The target was a putative phage integrase from Lactobacillus.

Target sequence: MQGNTMTQQIKRYTTPGGKVRYKFSFSAGQDTTGKSIMVRRQGFKTKREAQAACAKVLDDIAKGKYKPLSEKRWRYGDFYEQFFLPQYKRAVRGSTYSLLRIHIEKHILPLIGNVYLDKLTPYRCQQVANQLADEMKSYKEVIVHASMVVDEAVKLEMLTKNPFKKISLPRPKKQEDKPENFYTKEELAKFLATAEKEESLEYFAMVQLLADSGMRKGEALALTWADVDLAKGSVSISKTVSHDAKGKLTVNDTKTAAGRRVVYLLPKTVQVLIDYHEQQVKYFAKGDQDRLFNVAAPTVNRVVNRVAKKAGLHNITPHGLRHTNASMLADARLTPAQIQKRLGHKDYQITLETYTHVSDDSNKESTNQFGDWLGKSK

Starting minibinder sequence: DDDDDDLRRILNLWVDLFAFLDDDDDDDDGGRPRIAREMAEEVISEAIRTGVDEEAYQYAKAAYEAYS

Modelled complex:
């Protein structure tokens, strides 16, 4: 079967001014989208000139050197959005796609989105990296993603080199280190031993309960003896306290169903509460409807601060005991769902989808798992 | 075991995010949305890199969206 080779034909035409001119047009193939690449030239004074120009274009095409008379220059943002992103979406999981979009659209496009790819220099890329290092701790992956976009342009021969490959990644500029608002396992053990030795039984029981349960200060202050099951070793959390502008104590239900929970306590905490309950019954005639702790909210902070000082530890807030508990539960390999169920979360919108399926048996096992972890020397 | 190290690292990042979002006693309310988004991005980034801990990933994604 003979090949169908189209010979380029030079066409003669007459201008409005009556001059004879020559033109040609032909398809040079298709671009990556399947659209025809058309070559059109006109205005030649002689047929011979038109033929020579046509032959040159055909020769340039055959050698891979043809450049269209009009050439789109791509801005980083336009190339990212119109070319890179559709291909990337097909190549990776949805979560990976979403992360790259966050990195590029939030952190990169504001800085270089309007910069033409052929004008993007190593100097400009270095300034981007320096700026991000000043603003965020985990900036290096953002730079990796920004570089990937340029790598695609290099693959398509729109650039010869990727300027992001030429930079030095600075160390992130840290915020001045504040002491962490939580303790290690060893620090917490020292804190609680100090509280046991140096504080009243009421104050010791209070910090012991906060440390074991991870409950909020206001939740602990809202507890009555009716909320505590010493036989099961559990506490029911459904209330919190706050102070109005005059310092008056108010008791409110927790904001969400996720705040209502039963927490199983470690054996040591149960024993401390037994001893404390016996004291409260014997010396103060306390019953089921009486508060566990007759303590003002600011006093909780003062007790924690005082115990930390006596122990030779850095200061933390009562929230720091809750943070310590969450950290130690994670070290004991409880899952985020298990930790969130035990601690309760104040913001319903950030509730794990599987969170409500954590059973009571799982909660007891989580406490046993935590207790086993605590018993290890490390 | 590299998977156990990755799990520990991600859970610690998640704990820091969880504790930050939960803190009612923070007097500094300038920049909290930015800090929350940055912490969430770190959890998201590690979870995607390692393929470890779908729960931490979903929590961090929800937090990022809530503070966008």
């Amino acid at each position: 079967m003979q090949g169908n080779t189209m010979t380029q034909q030079i066409k003669r035409y007459t201008t409005p001014g009556g001059k004879v001119r020559y033109k040609f047009s032909f398809s040079a193939g298709q671009d990556t989208t399947g659209k025809s690449i058309m070559v059109r030239r006109q205005g030649f004074k002689t047929k011979r000139e038109a033929q020579a120009a046509c032959a040159k274009v055909l020769d340039d095409i055959a050698k891979g050197k043809y450049k269209p008379l009009s050439e789109k220059r791509w801005r980083y943002g336009d190339f990212y959005e119109q070319f890179f992103l559709p291909q990337y979406k097909r190549a990776v999981r949805g979560s990976t796609y979403s992360l790259l979009r966050i990195h590029i659209e939030k952190h990169i496009l504001p800085l270089i989105g309007n910069v033409y790819l052929d004008k993007l220099t190593p100097y400009r890329c270095q300034q981007v990296a320096n700026q991000l290092a000043d603003e965020m701790k985990s900036y290096k992956e953002v730079i990796v993603h920004a570089s990937m976009v340029v790598d695609e342009a290099v693959k398509l021969e729109m650039l010869t080199k990727n300027p992001f490959k030429k930079i030095s990644l600075p160390r992130p500029k840290k915020q001045e280190d504040k002491p962490e608002n939580f303790y290690t396992k060893e620090e917490l053990a020292k804190f609680l031993a100090t509280a046991e030795k140096e504080e009243s039984l009421e104050y010791f029981a209070m910090v012991q309960l906060l440390a074991d349960s991870g409950m909020r200060k206001g939740e602990a202050l809202a507890l009555t003896w009716a909320d505590v099951d010493l036989a099961k070793g559990s506490v029911s959390i459904s209330k919190t306290v706050s102070h109005d502008a005059k310092g008056k104590l108010t008791v409110n239900d927790t904001k969400t169903a996720a705040g209502r929970r039963v927490v199983y306590l470690l054996p040591k905490t149960v024993q401390v509460l037994i001893d404390y309950h016996e004291q409260q019954v014997k010396y103060f005639a306390k019953g089921d409807q009486d508060r566990l702790f007759n303590v003002a909210a600011p006093t909780v902070n003062r007790v924690v601060n005082r115990v930390a000082k006596k122990a030779g530890l850095h200061n933390i807030t009562p929230h720091g005991l809750r943070h310590t508990n969450a950290s130690m539960l994670a070290d004991a390999r409880l899952t985020p769902a298990q930790i969130q169920k035990r601690l309760g979360h104040k913001d319903y919108q950030i509730t794990l989808e599987t969170y409500t399926h954590v059973s009571d048996d799982s909660n007891k096992e989580s406490t046993n798992q935590f207790g086993d972890w605590l018993g290890k020397s490390k | 075991d590299d998977d156990d190290d990755d799990l520990r690292r991600i859970l610690n990042l998640w704990v820091d995010l969880f504790a930050f979002l939960d803190d009612d006693d923070d007097d500094d309310d300038g920049g909290r949305p930015r800090i929350a988004r940055e912490m969430a991005e770190e959890v998201i980034s590690e979870a995607i890199r390692t393929g470890v801990d779908e729960e931490a990933y979903q929590y961090a994604k929800a937090a990022y969206e809530a503070y966008s």

Every structure and outcome here was computed by a predictive model rather than measured in an assay.

## Candidate 1

The binder received F to Q at position 18 and E to W at position 38, and predicted affinity fell sharply. F18, in the first helix, had rested against the target's Q340, L343 and H345, while E38, in the second, only grazed target E135. The model could not place this candidate reliably. Trading an aromatic ring for a polar amide may have weakened the patch around L343, though the bulky W38 could also have contributed.

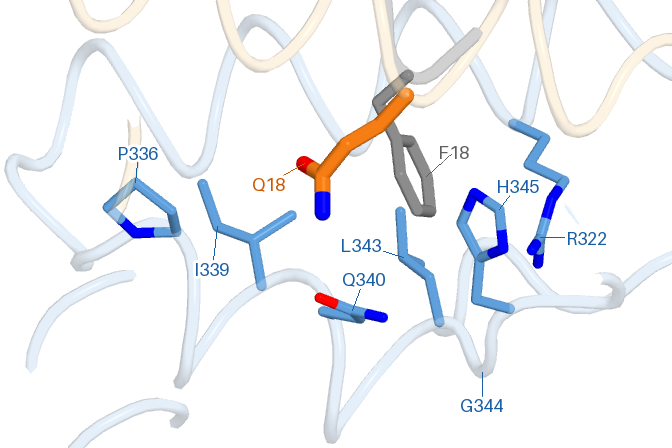
F to Q at binder position 18, overlaid on the earlier pose near target Q340, L343 and H345, with the old side chain gray, the new one orange and target residues blue. Only one of the repeated predictions is pictured each time, with dashes for its possible hydrogen bonds; a bond that most other predictions lack is treated as absent in the text.

## Candidate 2

With W to L at position 14 and D to G at position 53, the binder was predicted to bind far worse. W14, in the first helix, had covered the target's P336 and I339, and loop residue D53 had just reached P336. No dependable pose emerged. Leucine offers less nonpolar surface than tryptophan and glycine loosens a loop, so either could have been responsible.

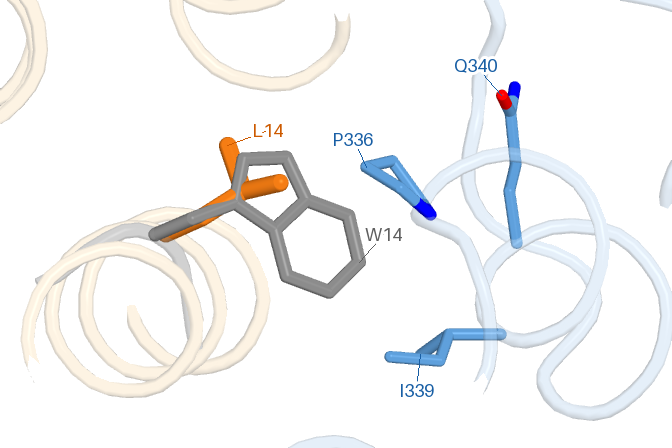
W to L at binder position 14, beside target P336, I339 and Q340.

## Candidate 3

This candidate combined N to K at position 12, D to Q at 24, R to N at 34 and E to N at 38, and was predicted to bind worse. Binder D24 had formed a salt bridge from its loop to target K346, whereas neutral Q24 held no lasting contact. K12 found no partner either, and N34 only brushed target K106.

N38 gained a hydrogen bond to K106, but the binder's Y59 and A62 came away from target I350. Those losses and the missing salt bridge plausibly outweighed the new contacts.

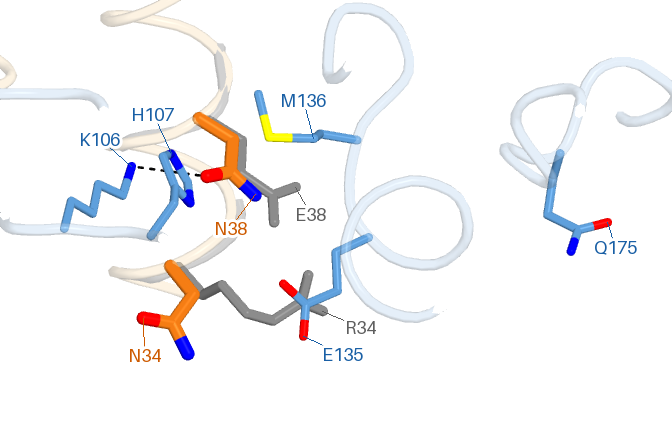
E to N at binder position 38 and R to N at 34, near target K106, H107 and E135.

## Candidate 4

Substituting W to F at position 14 and Y to I at position 59 was predicted to impair binding severely. Y59, in the binder's third helix, had touched the target's Q340, I350 and L352 and hydrogen-bonded to H345. Isoleucine lacks both its reach and its hydroxyl, while F14 offered a smaller ring to target P336 and I339. The pose was too uncertain to show which mattered more.

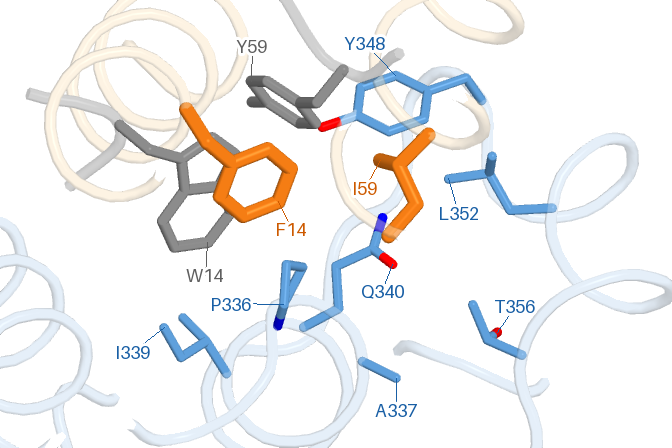
Y to I at binder position 59 and W to F at 14, near target P336, I339, Q340 and L352.

## Candidate 5

The substitutions were W to Q at position 14, I to Q at 48, A to M at 56 and Y to L at 64. By the model, this candidate was much less likely to bind, and its placement was unresolved. Besides W14, it gave up binder I48, which had lain against target S95, T96 and L99, and Y64, which had met target I102. A56 had been marginal to the interface. Putting polar glutamines at two nonpolar contacts probably hurt.

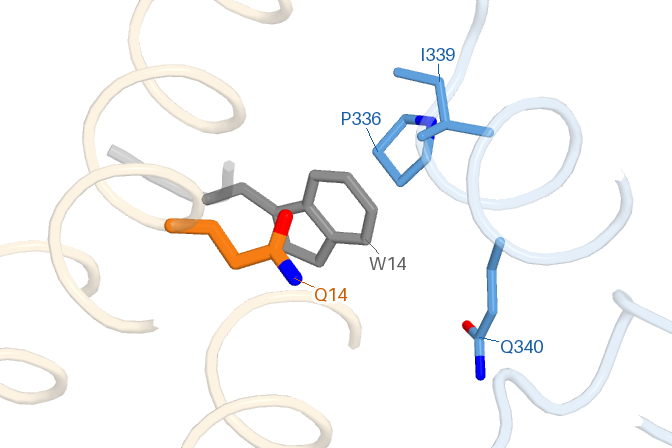
W to Q at binder position 14, overlaid on the earlier pose by target P336, I339 and Q340.

## Candidate 6

Predicted affinity dropped steeply with D to H at position 22, D to N at 23, I to L at 44 and Y to R at 59. Binder D22, at the end of the first helix, had formed salt bridges with the target's R216 and R322, which a mostly neutral histidine would be unlikely to replace. Binder D23 had leaned on target H319, I44 on target L99, and Y59 on the patch around target L352. With no trustworthy pose, the lost charge pairing was only one possible cause.

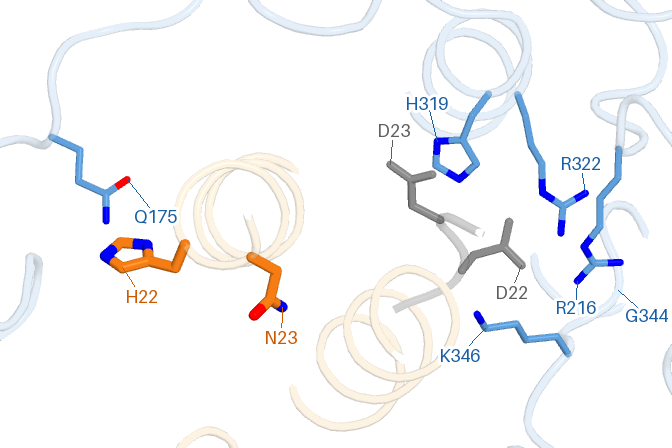
D to H at binder position 22 and D to N at 23, overlaid on the earlier pose near target R216, H319 and R322.

## Candidate 7

Here L to A at position 11, F to W at 18, L to A at 21 and Y to V at 57 were predicted to weaken binding greatly. The model found no convincing arrangement. Binder L11 had contacted target A330 and P336, Y57 had met target S95, and L21 had skimmed the target's H345 loop. Shrinking these side chains likely removed useful surface, and W18 may have been too large for the space beside target L343.

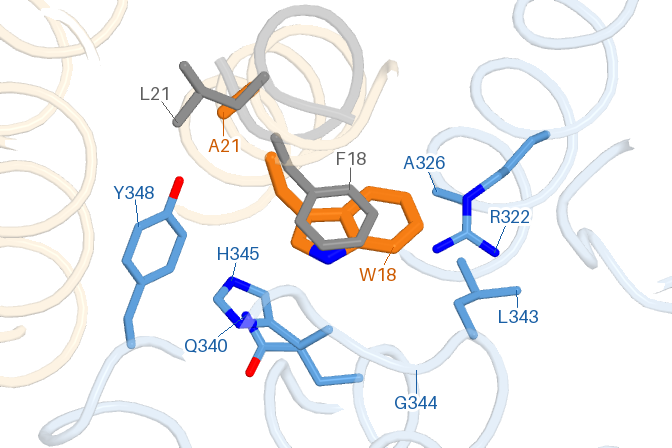
F to W at binder position 18 and L to A at 21, near target Q340, L343 and H345.

## Candidate 8

The binder took N to H at position 12 and D to S at position 23, and predicted affinity rose substantially. N12, in the first helix, had hardly reached target D331. H12 hydrogen-bonded to both D331 and target S327, a role suited to a ring that can donate and accept hydrogen bonds. Nearby, binder R8 gained a salt bridge to D331.

In the loop, D23's contact with target H319 gave way to a backbone hydrogen bond between S23 and target K346. Either substitution could have driven the gain. Both were kept, and this candidate became the current lead.

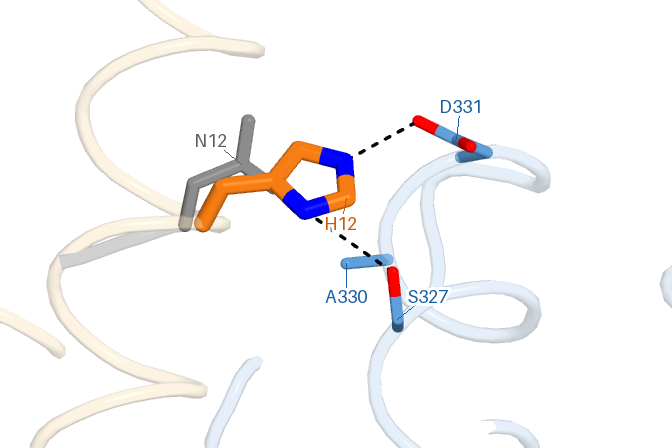
N to H at binder position 12, beside target S327, A330 and D331.

## Candidate 9

Introducing E to A at position 38, E to W at 55, A to V at 63 and Y to L at 64 gave a binder predicted to bind far worse than the current lead. E55, in the third helix, had hydrogen-bonded to target T335 and the backbone of A337. W55 lost those bonds, although it spread over target P336, A337, Q340 and Y355 and bonded to the Y355 backbone.

V63 reached target I350, but A38 let go of target M136, L64 of target I102, and F18 of target Q340. Added bulk apparently did not compensate for these scattered losses.

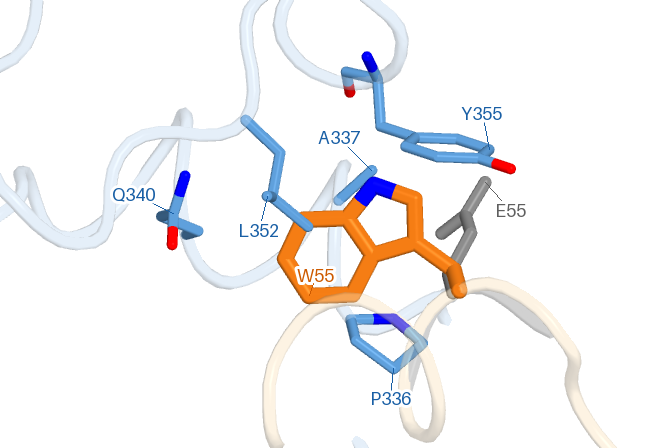
E to W at binder position 55, with the old binder overlaid on the new pose near target P336, A337 and Y355.

## Candidate 10

Together, F to Y at position 18, A to M at 19, S to T at 45 and I to V at 48 were predicted to improve binding. Y18 kept the ring against target Q340 and L343, giving up H345 but adding a hydrogen bond to the G344 backbone. Where A19 had touched only target H323, the longer M19 also lay along R322 and A326 and made a backbone hydrogen bond to H319.

In the second helix, T45 hydrogen-bonded to target H103, whereas S45 had bonded to E141. V48 retained target L99 but not S95, and binder E46 gained a bond to target S138. Fuller packing and new polar contacts plausibly helped, though no substitution was isolated. All four were carried into the new lead.

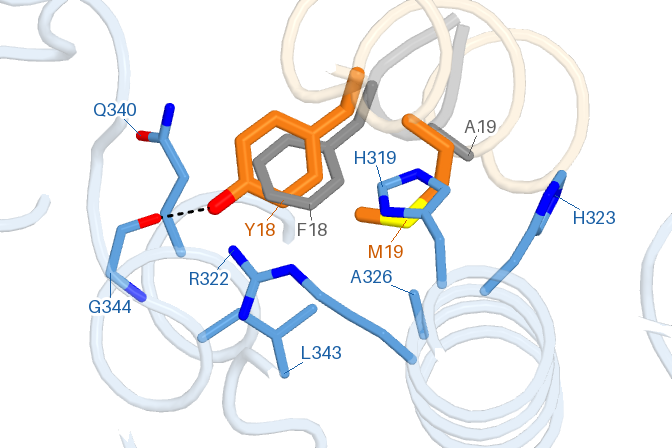
F to Y at binder position 18 and A to M at 19, near target R322, H323, L343 and G344.

## Candidate 11

Predicted affinity was essentially unchanged by R to M at position 8, D to E at 22, R to W at 49 and Y to F at 67. Binder E22 preserved the salt bridges to target R216 and R322, suggesting that either acid could serve. M8 gave up a salt bridge to target D331 but also removed a positive charge from beside target R333. W49 extended its contact from target E141 to V144 and H145, while F67 stayed peripheral. Gains and losses seemed to cancel, and the current lead was retained.

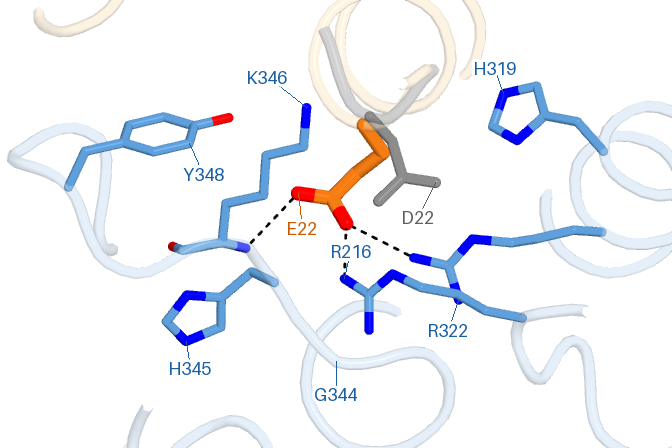
D to E at binder position 22, near target R216, R322 and K346.

## Candidate 12

This candidate carried E to Y at position 42, D to Y at 53, E to H at 55 and Y to Q at 64, and was far less likely to bind, by the model. Y53 settled against target T335 and P336, and H55 exchanged E55's bond to the target's A337 backbone for one to Q340. Neither Y42 nor Q64 held a contact.

The binder also shifted, breaking the hydrogen bond from its H12 to target S327. With Y64 gone and binder E41 displaced, target I102 lost coverage. The new rings may have gained local contact at the expense of the overall fit.

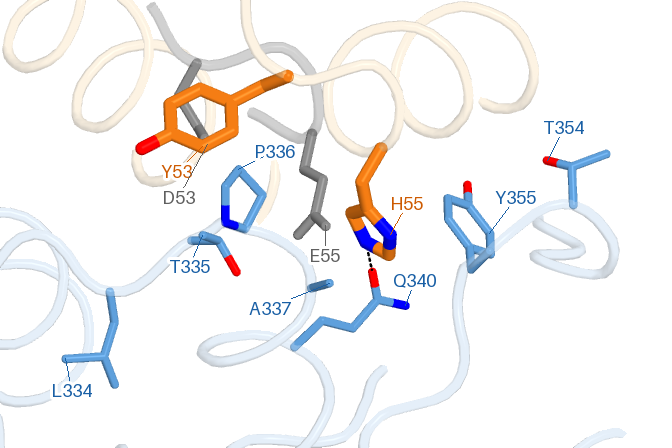
E to H at binder position 55 and D to Y at 53, near target T335, P336, A337 and Q340.

## Candidate 13

A large fall in predicted affinity followed D to S at position 16, Y to F at 18, R to E at 49 and Y to I at 59. The shorter S16 lost D16's hydrogen bond to target H323, and F18 lacked the bond to target G344. E49 put a negative charge beside target E141. I59 left target Q340, I350 and L352 for P336 and Y355. Since earlier leads had accommodated F18, the other substitutions seemed the likelier causes.

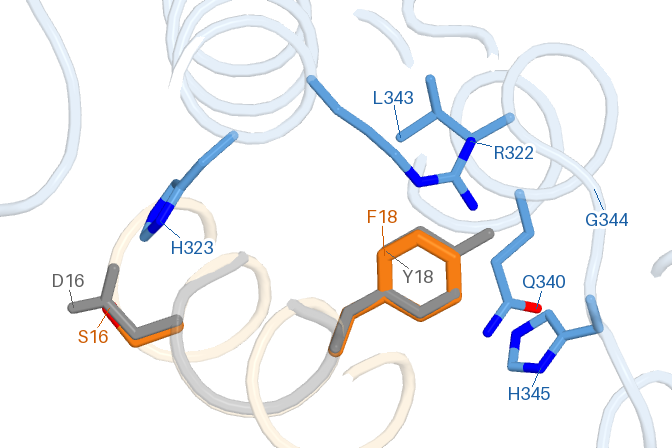
Y to F at binder position 18 and D to S at 16, near target H323, L343 and G344.

## Candidate 14

With L to Q at position 7, W to K at 14, Y to L at 18 and E to F at 55, the binder was predicted to bind much worse. No reliable complex was modelled. Binder L7 had rested on target R333, and E55 had bonded to the target's A337 backbone. Removing both W14 and Y18 probably cost most, since their rings had covered the target helix from P336 to L343.

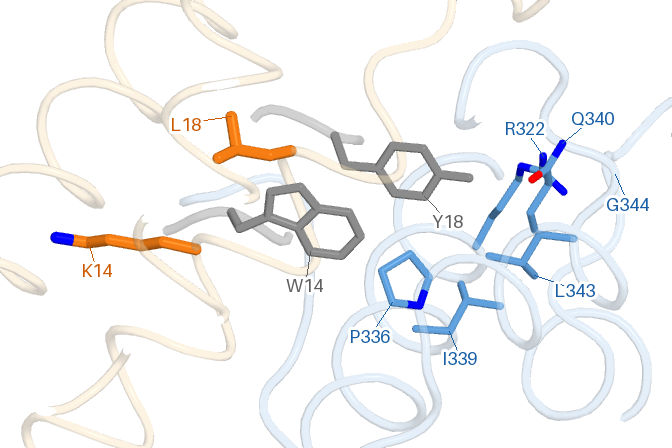
Y to L at binder position 18 and W to K at 14, near target P336, I339, Q340 and L343.

## Candidate 15

The combination of L to D at position 7, D to S at 16, R to E at 49 and Y to I at 59 was predicted to impair binding heavily. D7 made only faint contact with target R333, despite their opposite charges. S16 lost target H323, E49 again faced the like charge of target E141, and I59 kept only target L352. These last three substitutions were shared with candidate 13, and the similar result with Y18 intact pointed to that group without singling out a member.

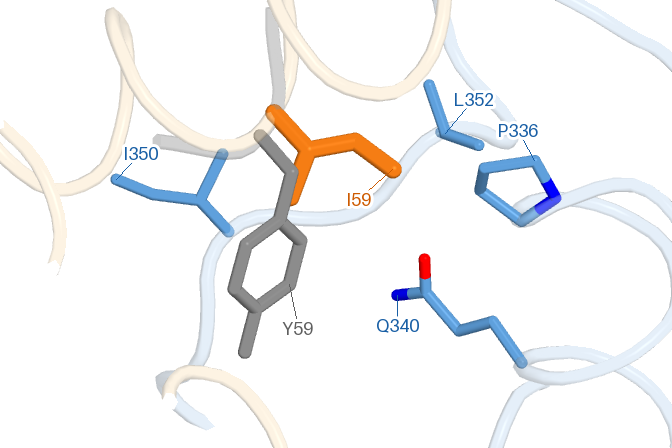
Y to I at binder position 59, near target Q340, I350 and L352.

## The final lead and what the predictions favored

Candidate 10 was the best design overall, with a confidently modelled interface and far better predicted binding than the start. It carried H12 and S23 from candidate 8, plus Y18, M19, T45 and V48.

Final sequence: DDDDDDLRRILHLWVDLYMFLDSDDDDDDGGRPRIAREMAEEVITEAVRTGVDEEAYQYAKAAYEAYS

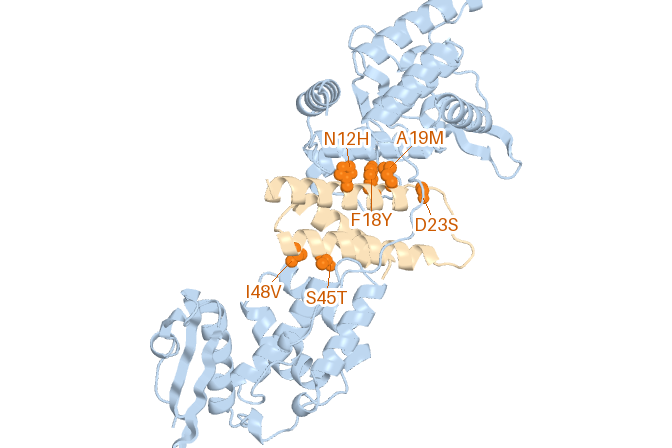
The whole final complex, with the target pale blue, the binder pale orange and side chains that differ from the start as orange spheres.

The predictions favored a first helix that combined nonpolar cover with well-placed polar groups. Binder L11, W14 and Y18 covered the target from A330 to L343, and M19 lay along target R322, H323 and A326. Binder H12 bonded to target S327 and D331, and D16 to target H323. An acid at binder position 22, either D or E, paired with target R216 and R322, while D24 paired with target K346.

On the other helices, the favored design placed small side chains, T45 and V48, against target H103 and L99. It kept binder E55 at the target's A337 backbone, Y59 across target Q340, I350 and L352, and Y64 on target I102.

The predictions disfavored every candidate that replaced binder W14, E55, Y59 or Y64, or put anything but F or Y at position 18. They also argued against serine at 16 and an acid at 49, opposite target E141. Because substitutions always came in groups, these preferences were inferences from combinations rather than established effects of single residues.